# Substitutions in a minibinder against a Bradyrhizobium DUF2267 protein

The target is a DUF2267 domain-containing protein from an unclassified Bradyrhizobium.

Target sequence: MGSSAVPAFESTFQTTHVWLKEIEQDAGFDAQLSWHVLGVILRAIRDRLPLGLAAHLGSQLPLLVRGIYYDQFRPSELPGHARTLDEFLKTMEPEMRFTKTVDSKDALRAVFHVLSRHLTSGQAANVREALPEEVRALWDDPAPAGRA

Starting minibinder: HDLSGLEFLYPFEKIPIEFDIDGRKFIVLQALIFKKSDKIRVVGLLYVNYKKELKTLIFDVPADISDEELIEEMRRQIKEATEKEIAEEEEEQ

Here is the predicted structure of the unmutated complex.
């Protein structure tokens, strides 16, 4: 890895790996599931944020993660309608139903904790406050380690 | 706007960039920088608020351009493209 002629590729691979490893540790997922979950949840957050805030969030993501964050983005279909946790979880359900028995709340908590660790404190606060109240409650909840 | 044979260099870091151009709002969400001979090619993801659409912004600039000059060039490119699009739409009415 250390001899690439494109340092930006090496950097984004390294930072993306850090994010995925933290999700693996927080939620007990493997790397492939962690990558899938990260994309699904980031896109769900994107669709609930005011566009300017969604753009600022994107600017703080690793380059590779930013790619999956903007994938499938259709601004003409916004704003998103979810106002409760159940409604928010339903927006993710089509992409989550083919993952084994993943608890969507556990996945949300893990991604929220990764965001808290890596976004500036001001950006993290802005994103958190823009989410529906019941979704915000998961942001403040510790990631369950070894939940059975 | 052919990317074949271009060497990716880095993402432009000073994003997002919000523009207000003649009362219309635009946001550069991402801009990727490629080497093209003695120039660089900028490939940007642009949100166009008055149409609620994403568009690709592509243009070439000297490789030694400063960040501030690049941002102003983005403004000029967006303004020119927007004026052309509006004029074409008015002719179609």
């Amino acid at each position: 890895m250390g001899s690439s002629a494109v340092p930006a590729f090496e950097s984004t691979f390294q930072t993306t790996h850090v994010w995925l490893k933290e999700i693996e540790q927080d939620a007990g997922f493997d790397a492939q599931l962690s990558w899938h979950v990260l994309g699904v949840i980031l896109r769900a957050i994107r669709d609930r944020l005011p566009l300017g805030l969604a753009a600022h969030l994107g600017s703080q993501l690793p380059l590779l993660v930013r790619g999956i964050y903007y994938d499938q983005f259709r601004p003409s279909e916004l704003p998103g309608h979810a106002r409760t946790l159940d409604e928010f979880l339903k927006t993710m359900e089509p992409e989550m139903r083919f993952t084994k028995t993943v608890d969507s709340k556990d996945a949300l908590r893990a991604v929220f904790h990764v965001l808290s660790r890596h976004l500036t404190s001001g950006q993290a606060a802005n994103v958190r406050e823009a989410l529906p109240e019941e979704v915000r409650a998961l942001w403040d909840d510790p990631a369950p380690a070894g939940r059975a | 706007h052919d990317l074949s044979g271009l060497e990716f260099l880095y993402p432009f870091e000073k994003i997002p960039i919000e523009f207000d151009i003649d009362g219309r709002k635009f946001i550069v969400l991402q801009a990727l920088i490629f080497k093209k001979s003695d120039k660089i090619r900028v490939v940007g993801l642009l949100y166009v608020n008055y149409k609620k659409e994403l568009k690709t912004l592509i243009f070439d600039v000297p490789a030694d351009i400063s960040d501030e000059e690049l941002i102003e060039e983005m403004r000029r490119q967006i303004k020119e493209a927007t004026e052309k699009e509006i004029a074409e739409e008015e002719e179609e009415q």

All structures and binding outcomes described here are computed predictions, not measurements.

## Pro16Val + Lys52Arg

The binder's loop residue Pro16 rests against target Ala55 and His56, while Lys52, in its fifth strand, forms a backbone hydrogen bond with target Ser76. Against the starting design, the pair is predicted to make a poorer binder. No reliable bound arrangement emerges. Losing proline's rigidity may unsettle the loop, although either substitution could be responsible.

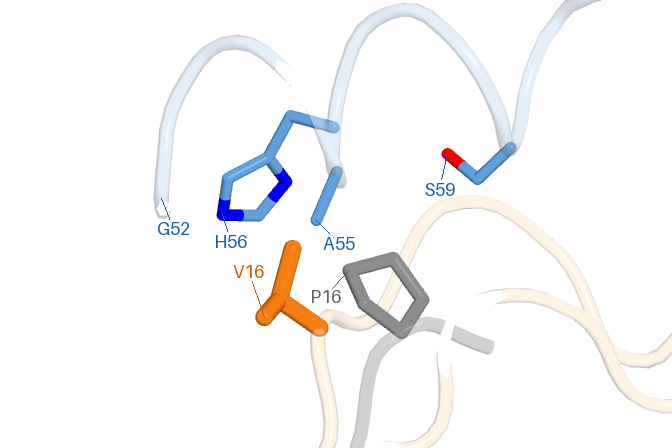
Pro16Val beside target Ala55 and His56, with the old side chain gray, the new one orange and target residues blue. Each close-up shows one of several predicted models, with close polar atoms joined by dashes; the description keeps to bonds found in a majority of the models.

## Ile15Leu + Lys52Leu

Binder Ile15, in the same loop, contacts target Ser59, and binder Lys52 meets target Ser76. This mutant is expected to bind less strongly than the running best. Its placement is uncertain, so contacts cannot explain the loss.

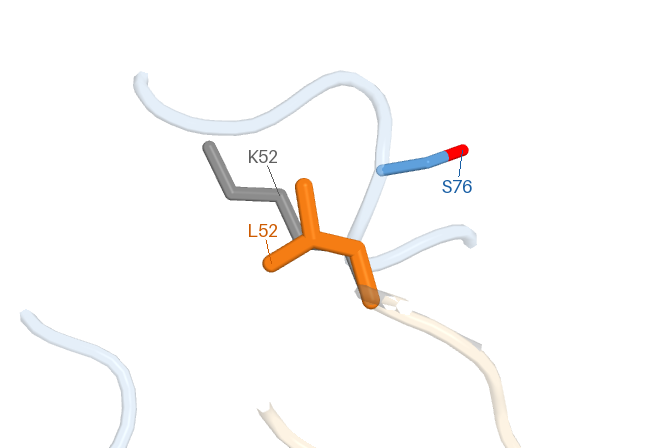
Lys52Leu beside target Ser76.

## Lys25Gln

Lys25, in the binder's third strand, has no consistent contact with the target. Grafting Lys25Gln onto the running best improves its predicted grip, and the substitution is carried forward. Glutamine makes no lasting contact either, so any benefit of removing the positive charge is presumably indirect.

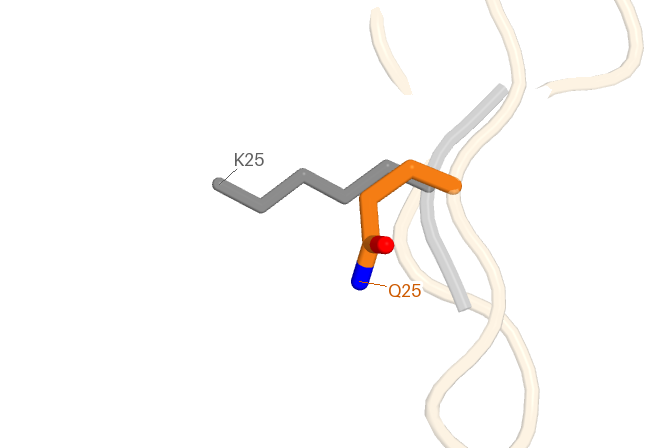
Lys25Gln, with no target residue close enough to show.

## Ile15Val

This substitution removes one carbon from binder Ile15, which lies against target Ser59. The computed verdict is that binding worsens. Valine only grazes target Ser59 and Arg66, suggesting that it is too short to preserve the packing.

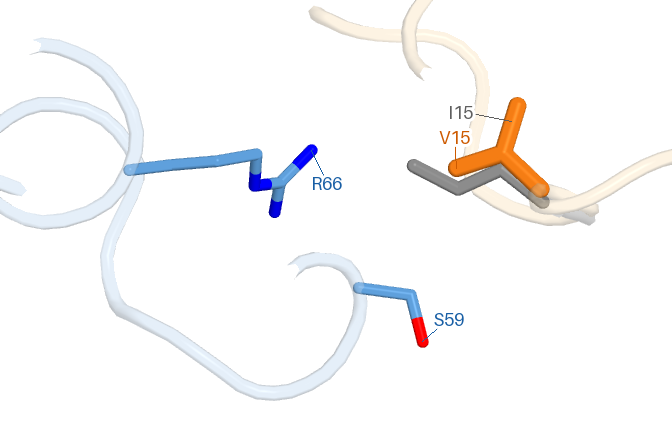
Ile15Val near target Ser59 and Arg66.

## Phe8Leu + Tyr47Ser

The binder's loop residue Phe8 nestles among target Val6, Ala8, Phe9 and Leu63, while Tyr47, in its fourth strand, covers target Leu51 and Pro75. The mutant is dropped, with far worse predicted binding. It finds no dependable position on the target. Replacing both aromatic rings with smaller groups probably sacrifices nonpolar packing at separate patches.

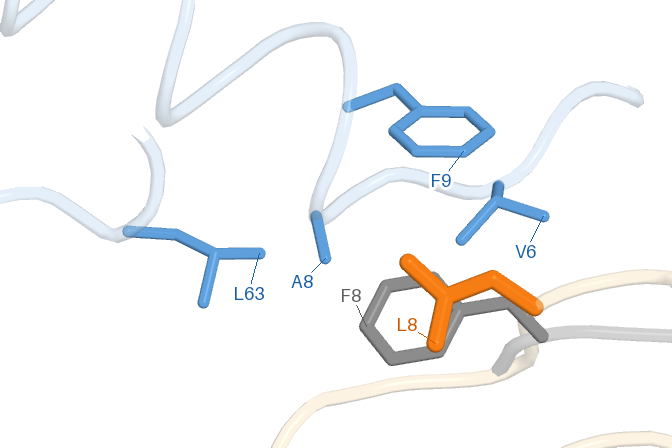
Phe8Leu among target Val6, Ala8, Phe9 and Leu63.

## Phe8Tyr + Leu9Phe

Binder Phe8 occupies the patch around target Phe9, while its first-strand neighbor Leu9 just brushes target Ala8. Against the running best, these substitutions are predicted to give a poorer binder. Tyr8 merely skims target Ala5, the new phenylalanine takes over target Val6, Ala8 and Phe9, and binder Leu32 reaches target Leu63. The patch may disfavor tyrosine's hydroxyl, with the rearranged packing failing to compensate.

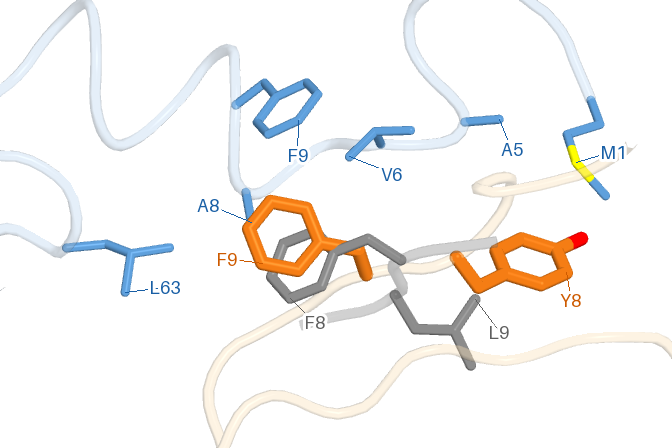
Phe8Tyr + Leu9Phe near target Ala5, Val6, Ala8, Phe9 and Leu63.

## Leu9Ile + Gln30Ala

Binder Leu9 lightly touches target Ala8, and Gln30, in the binder's third strand, hydrogen-bonds to target Arg66. The mutant is modelled as binding far less strongly than the running best. No convincing complex results. Alanine cannot form a side-chain hydrogen bond, a plausible cost, though Leu9Ile may contribute.

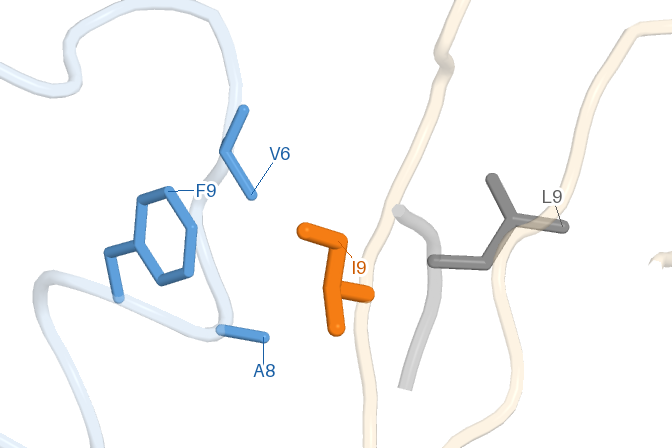
Leu9Ile near target Val6, Ala8 and Phe9.

## Arg41His + Asn49Asp

Arg41 and Asn49 lie in the binder's fourth strand, neither in sustained contact with the target. Grafting both substitutions onto the running best greatly improves its predicted grip, and both are retained. The new residues also lack stable target contacts, leaving the gain unexplained. Each makes the binder more negative, which might matter, but their effects cannot be separated.

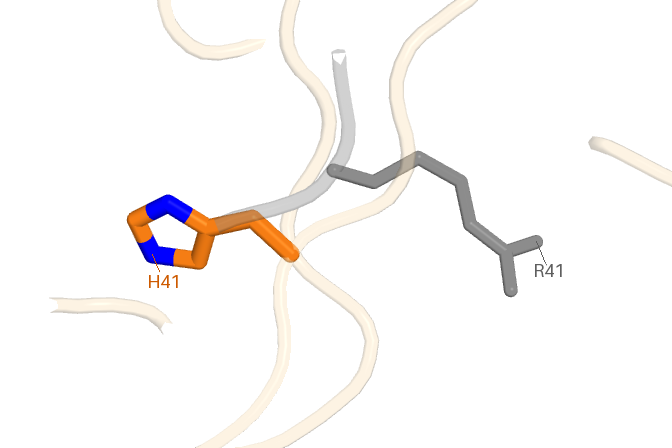
Arg41His, with no target residue near enough to draw.

## Ile27Ala + Leu29Met

In the binder's third strand, Ile27 contacts target Leu51, and Leu29 sits against target Ala55, Tyr70 and Phe73. The predicted verdict is much worse binding. The mutant cannot be placed reliably. Alanine may leave a gap in this hydrophobic surface, and flexible methionine may fit less snugly than leucine.

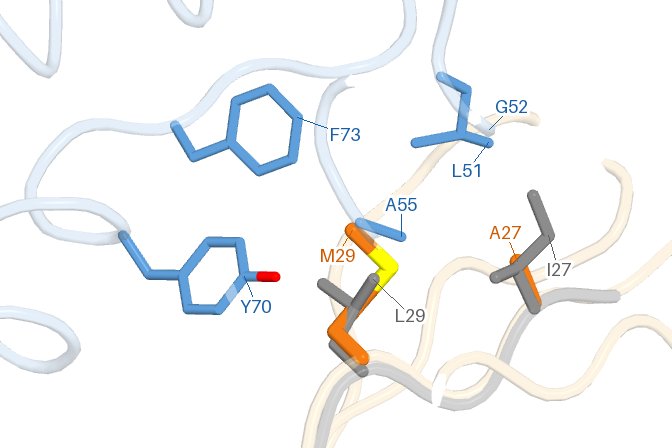
Ile27Ala + Leu29Met facing target Leu51, Ala55, Tyr70 and Phe73.

## Gln30Tyr

Here tyrosine replaces the binder glutamine that hydrogen-bonds to target Arg66. This mutant is discarded, as its computed binding is far worse. The ring lies against target Arg66 and Tyr70, but the hydrogen bond is gone. Bulky packing seems a poor replacement for the slimmer polar amide.

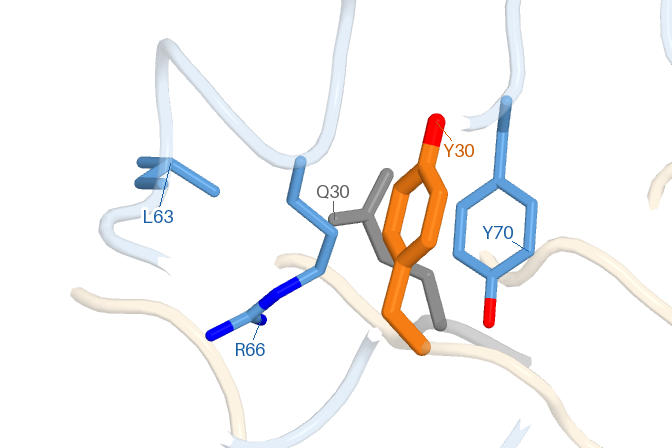
Gln30Tyr beside target Leu63, Arg66 and Tyr70.

## Pro16Thr + Gln30Leu

Binder Pro16 contacts target Ala55 and His56, while binder Gln30 bonds to target Arg66. Against the running best, the pair is predicted to leave a much poorer binder. The bound geometry is unresolved. Threonine may loosen the loop, and leucine offers arginine no side-chain hydrogen-bond acceptor.

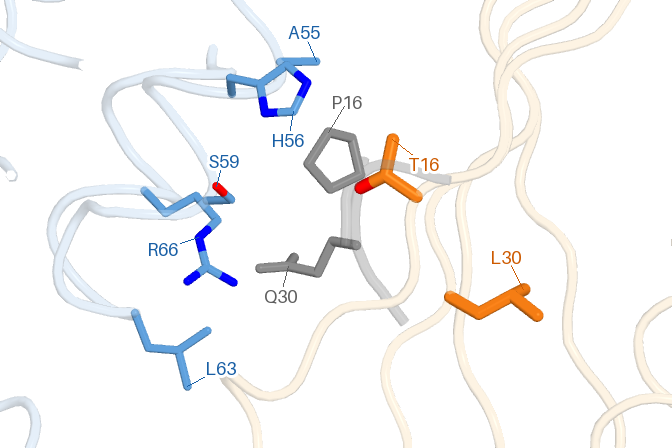
Pro16Thr + Gln30Leu laid onto the earlier design's pose, near target Ala55, His56 and Arg66.

## Pro16Ala + Ile27Val

Both substitutions shrink binder side chains: Pro16 against target Ala55 and His56, and Ile27 against target Leu51. The mutant is expected to bind far more weakly than the running best. Both new residues keep those partners, yet binder Phe8 loses target Leu63. Smaller side chains may shift how the binder sits, disturbing packing elsewhere.

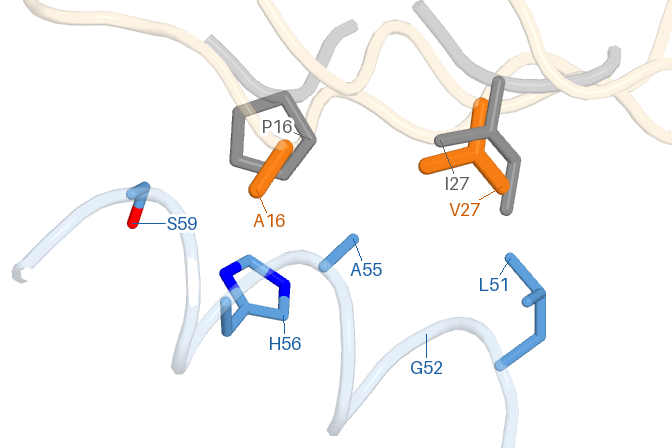
Pro16Ala + Ile27Val near target Leu51, Ala55 and His56.

## Leu29Lys + Gln30Lys

Binder Leu29 meets target Ala55, Tyr70 and Phe73, and its neighbor Gln30 bonds to target Arg66. Grafting both lysines onto the running best greatly loosens its predicted grip. No trustworthy binding mode appears. One positive charge would face a hydrophobic patch and the other an arginine, both probably unfavorable.

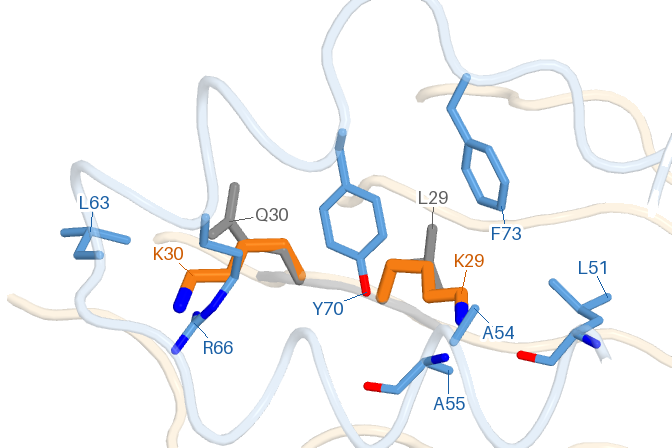
Leu29Lys + Gln30Lys laid onto the earlier design's pose, near target Ala55, Arg66, Tyr70 and Phe73.

## Pro16Val + Lys52Glu

Binder Pro16 rests on target Ala55 and His56. Binder Lys52 now contacts target Leu51 as well as Ser76, keeping its backbone hydrogen bond. The computed verdict is that binding worsens sharply. The mutant's orientation is uncertain. Glutamate could retain a backbone bond, so its charge, its shorter nonpolar stem or the loss of proline are likelier causes.

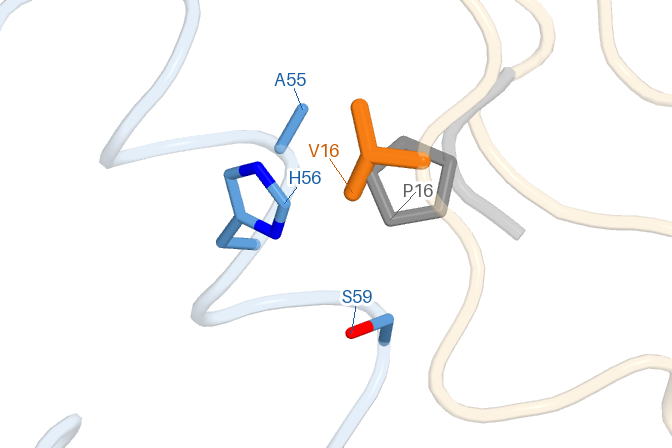
Pro16Val near target Ala55, His56 and Ser59.

## Phe8Tyr + Lys52Asp

Binder Phe8 contacts target Val6, Ala8, Phe9 and Leu63, while binder Lys52 lies along target Leu51 and Ser76. The mutant is set aside, with much weaker predicted binding. Its contacts cannot be assigned with confidence. Both mutants containing Phe8Tyr lose ground, consistent with an unwelcome hydroxyl, although neither isolates it.

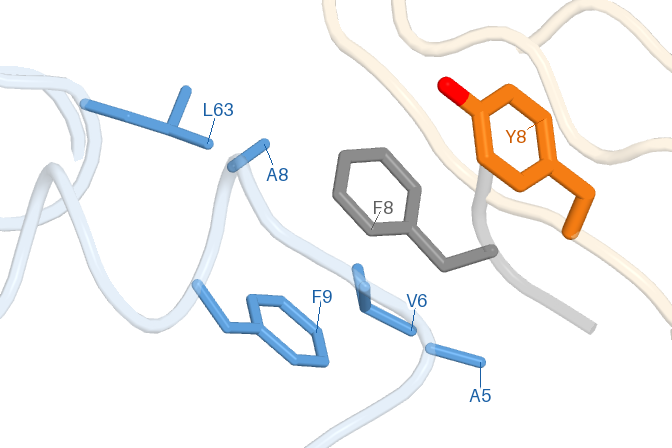
Phe8Tyr laid onto the earlier design's pose, near target Val6, Ala8, Phe9 and Leu63.

## Ile15Val + Gly44Asn

Binder Ile15 touches target Ser59, whereas Gly44, in the binder's fourth strand, has no regular target partner. Against the running best, the pair is predicted to make a better binder, and both substitutions are carried forward. Val15 again only grazes target Ser59 and Arg66, and Asn44 makes no persistent contact. Since Ile15Val alone is unfavorable in an earlier background, Gly44Asn probably supplies the gain, perhaps by changing the strand's conformation.

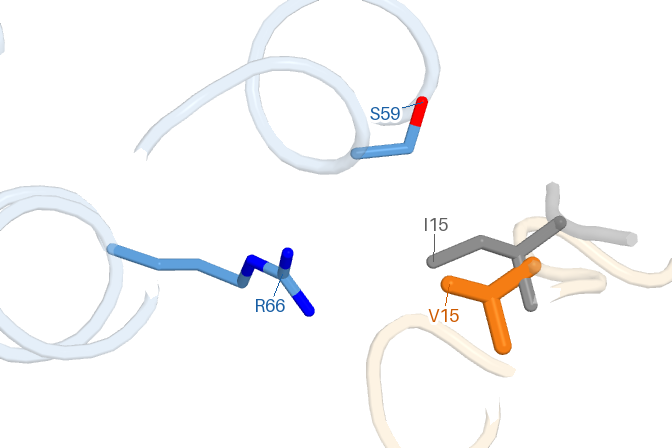
Ile15Val beside target Ser59 and Arg66.

## Val15Ala + Leu46Tyr

Binder Val15 brushes target Ser59 and Arg66, and Leu46, in the binder's fourth strand, now rests against target Tyr70. This mutant is predicted to bind less strongly than the running best. Ala15 scarcely reaches target Ser59, and Tyr46 holds no stable target contact. Binder Pro11 loses target Leu63, while binder Gln30 regains a hydrogen bond to target Arg66 that the running best lacks. The lost hydrophobic packing apparently outweighs that bond.

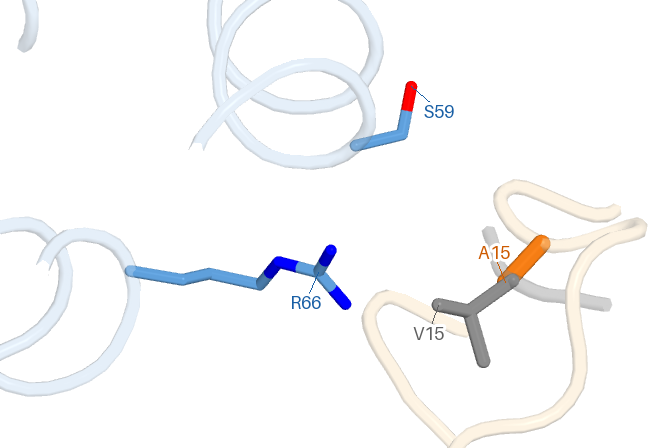
Val15Ala near target Ser59 and Arg66.

## Ile15Val + Lys25Gln + Arg41His + Gly44Asn + Asn49Asp

The overall best design carries these five substitutions. It is predicted to bind far better than the starting design, with a confidently modelled interface.

Final sequence: HDLSGLEFLYPFEKVPIEFDIDGRQFIVLQALIFKKSDKIHVVNLLYVDYKKELKTLIFDVPADISDEELIEEMRRQIKEATEKEIAEEEEEQ

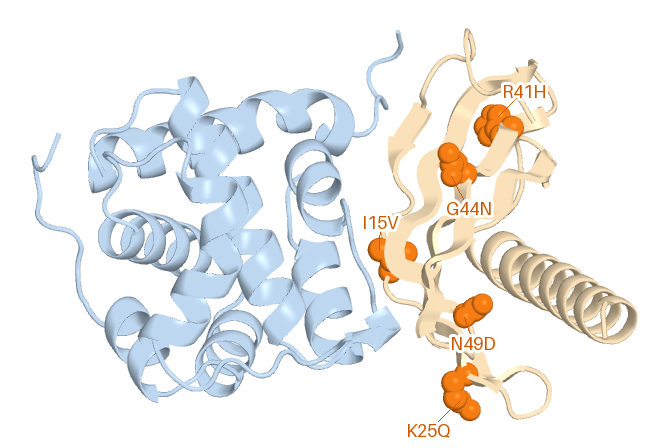
The final complex, with the target pale blue, the binder pale orange and side chains that differ from the start as orange spheres.

## What the predictions favor

The predictions favor a largely hydrophobic face against the target's helices. Binder Phe8 covers target Phe9 and Leu63, with binder Pro11 also on Leu63, and binder Pro16 meets target Ala55 and His56. Binder Ile27 contacts target Leu51, and binder Leu29 contacts target Ala55, Tyr70 and Phe73. In the binder's fifth strand, Leu54 lies against target Phe73 and Pro75, while Lys52 touches target Leu51 and bonds through its backbone to target Ser76.

Binder Leu46 covers target Tyr70, and binder Val48 covers target Leu51 and Pro75. These roles initially belong to binder Leu45 and Tyr47, suggesting that the fourth strand has shifted.

The favored side chains are thus phenylalanine at binder position 8, proline at 16, branched aliphatic residues at 27, 29 and 46, and lysine at 52, although this evidence comes from paired substitutions. Glutamine is preferred at 30, even though its hydrogen bond is absent from the final design. The predictions argue against shrinking the main hydrophobic contacts or adding hydroxyl groups or charges to them. They favor preserving that face and varying strand positions without direct target contacts, since every predicted improvement includes such a change.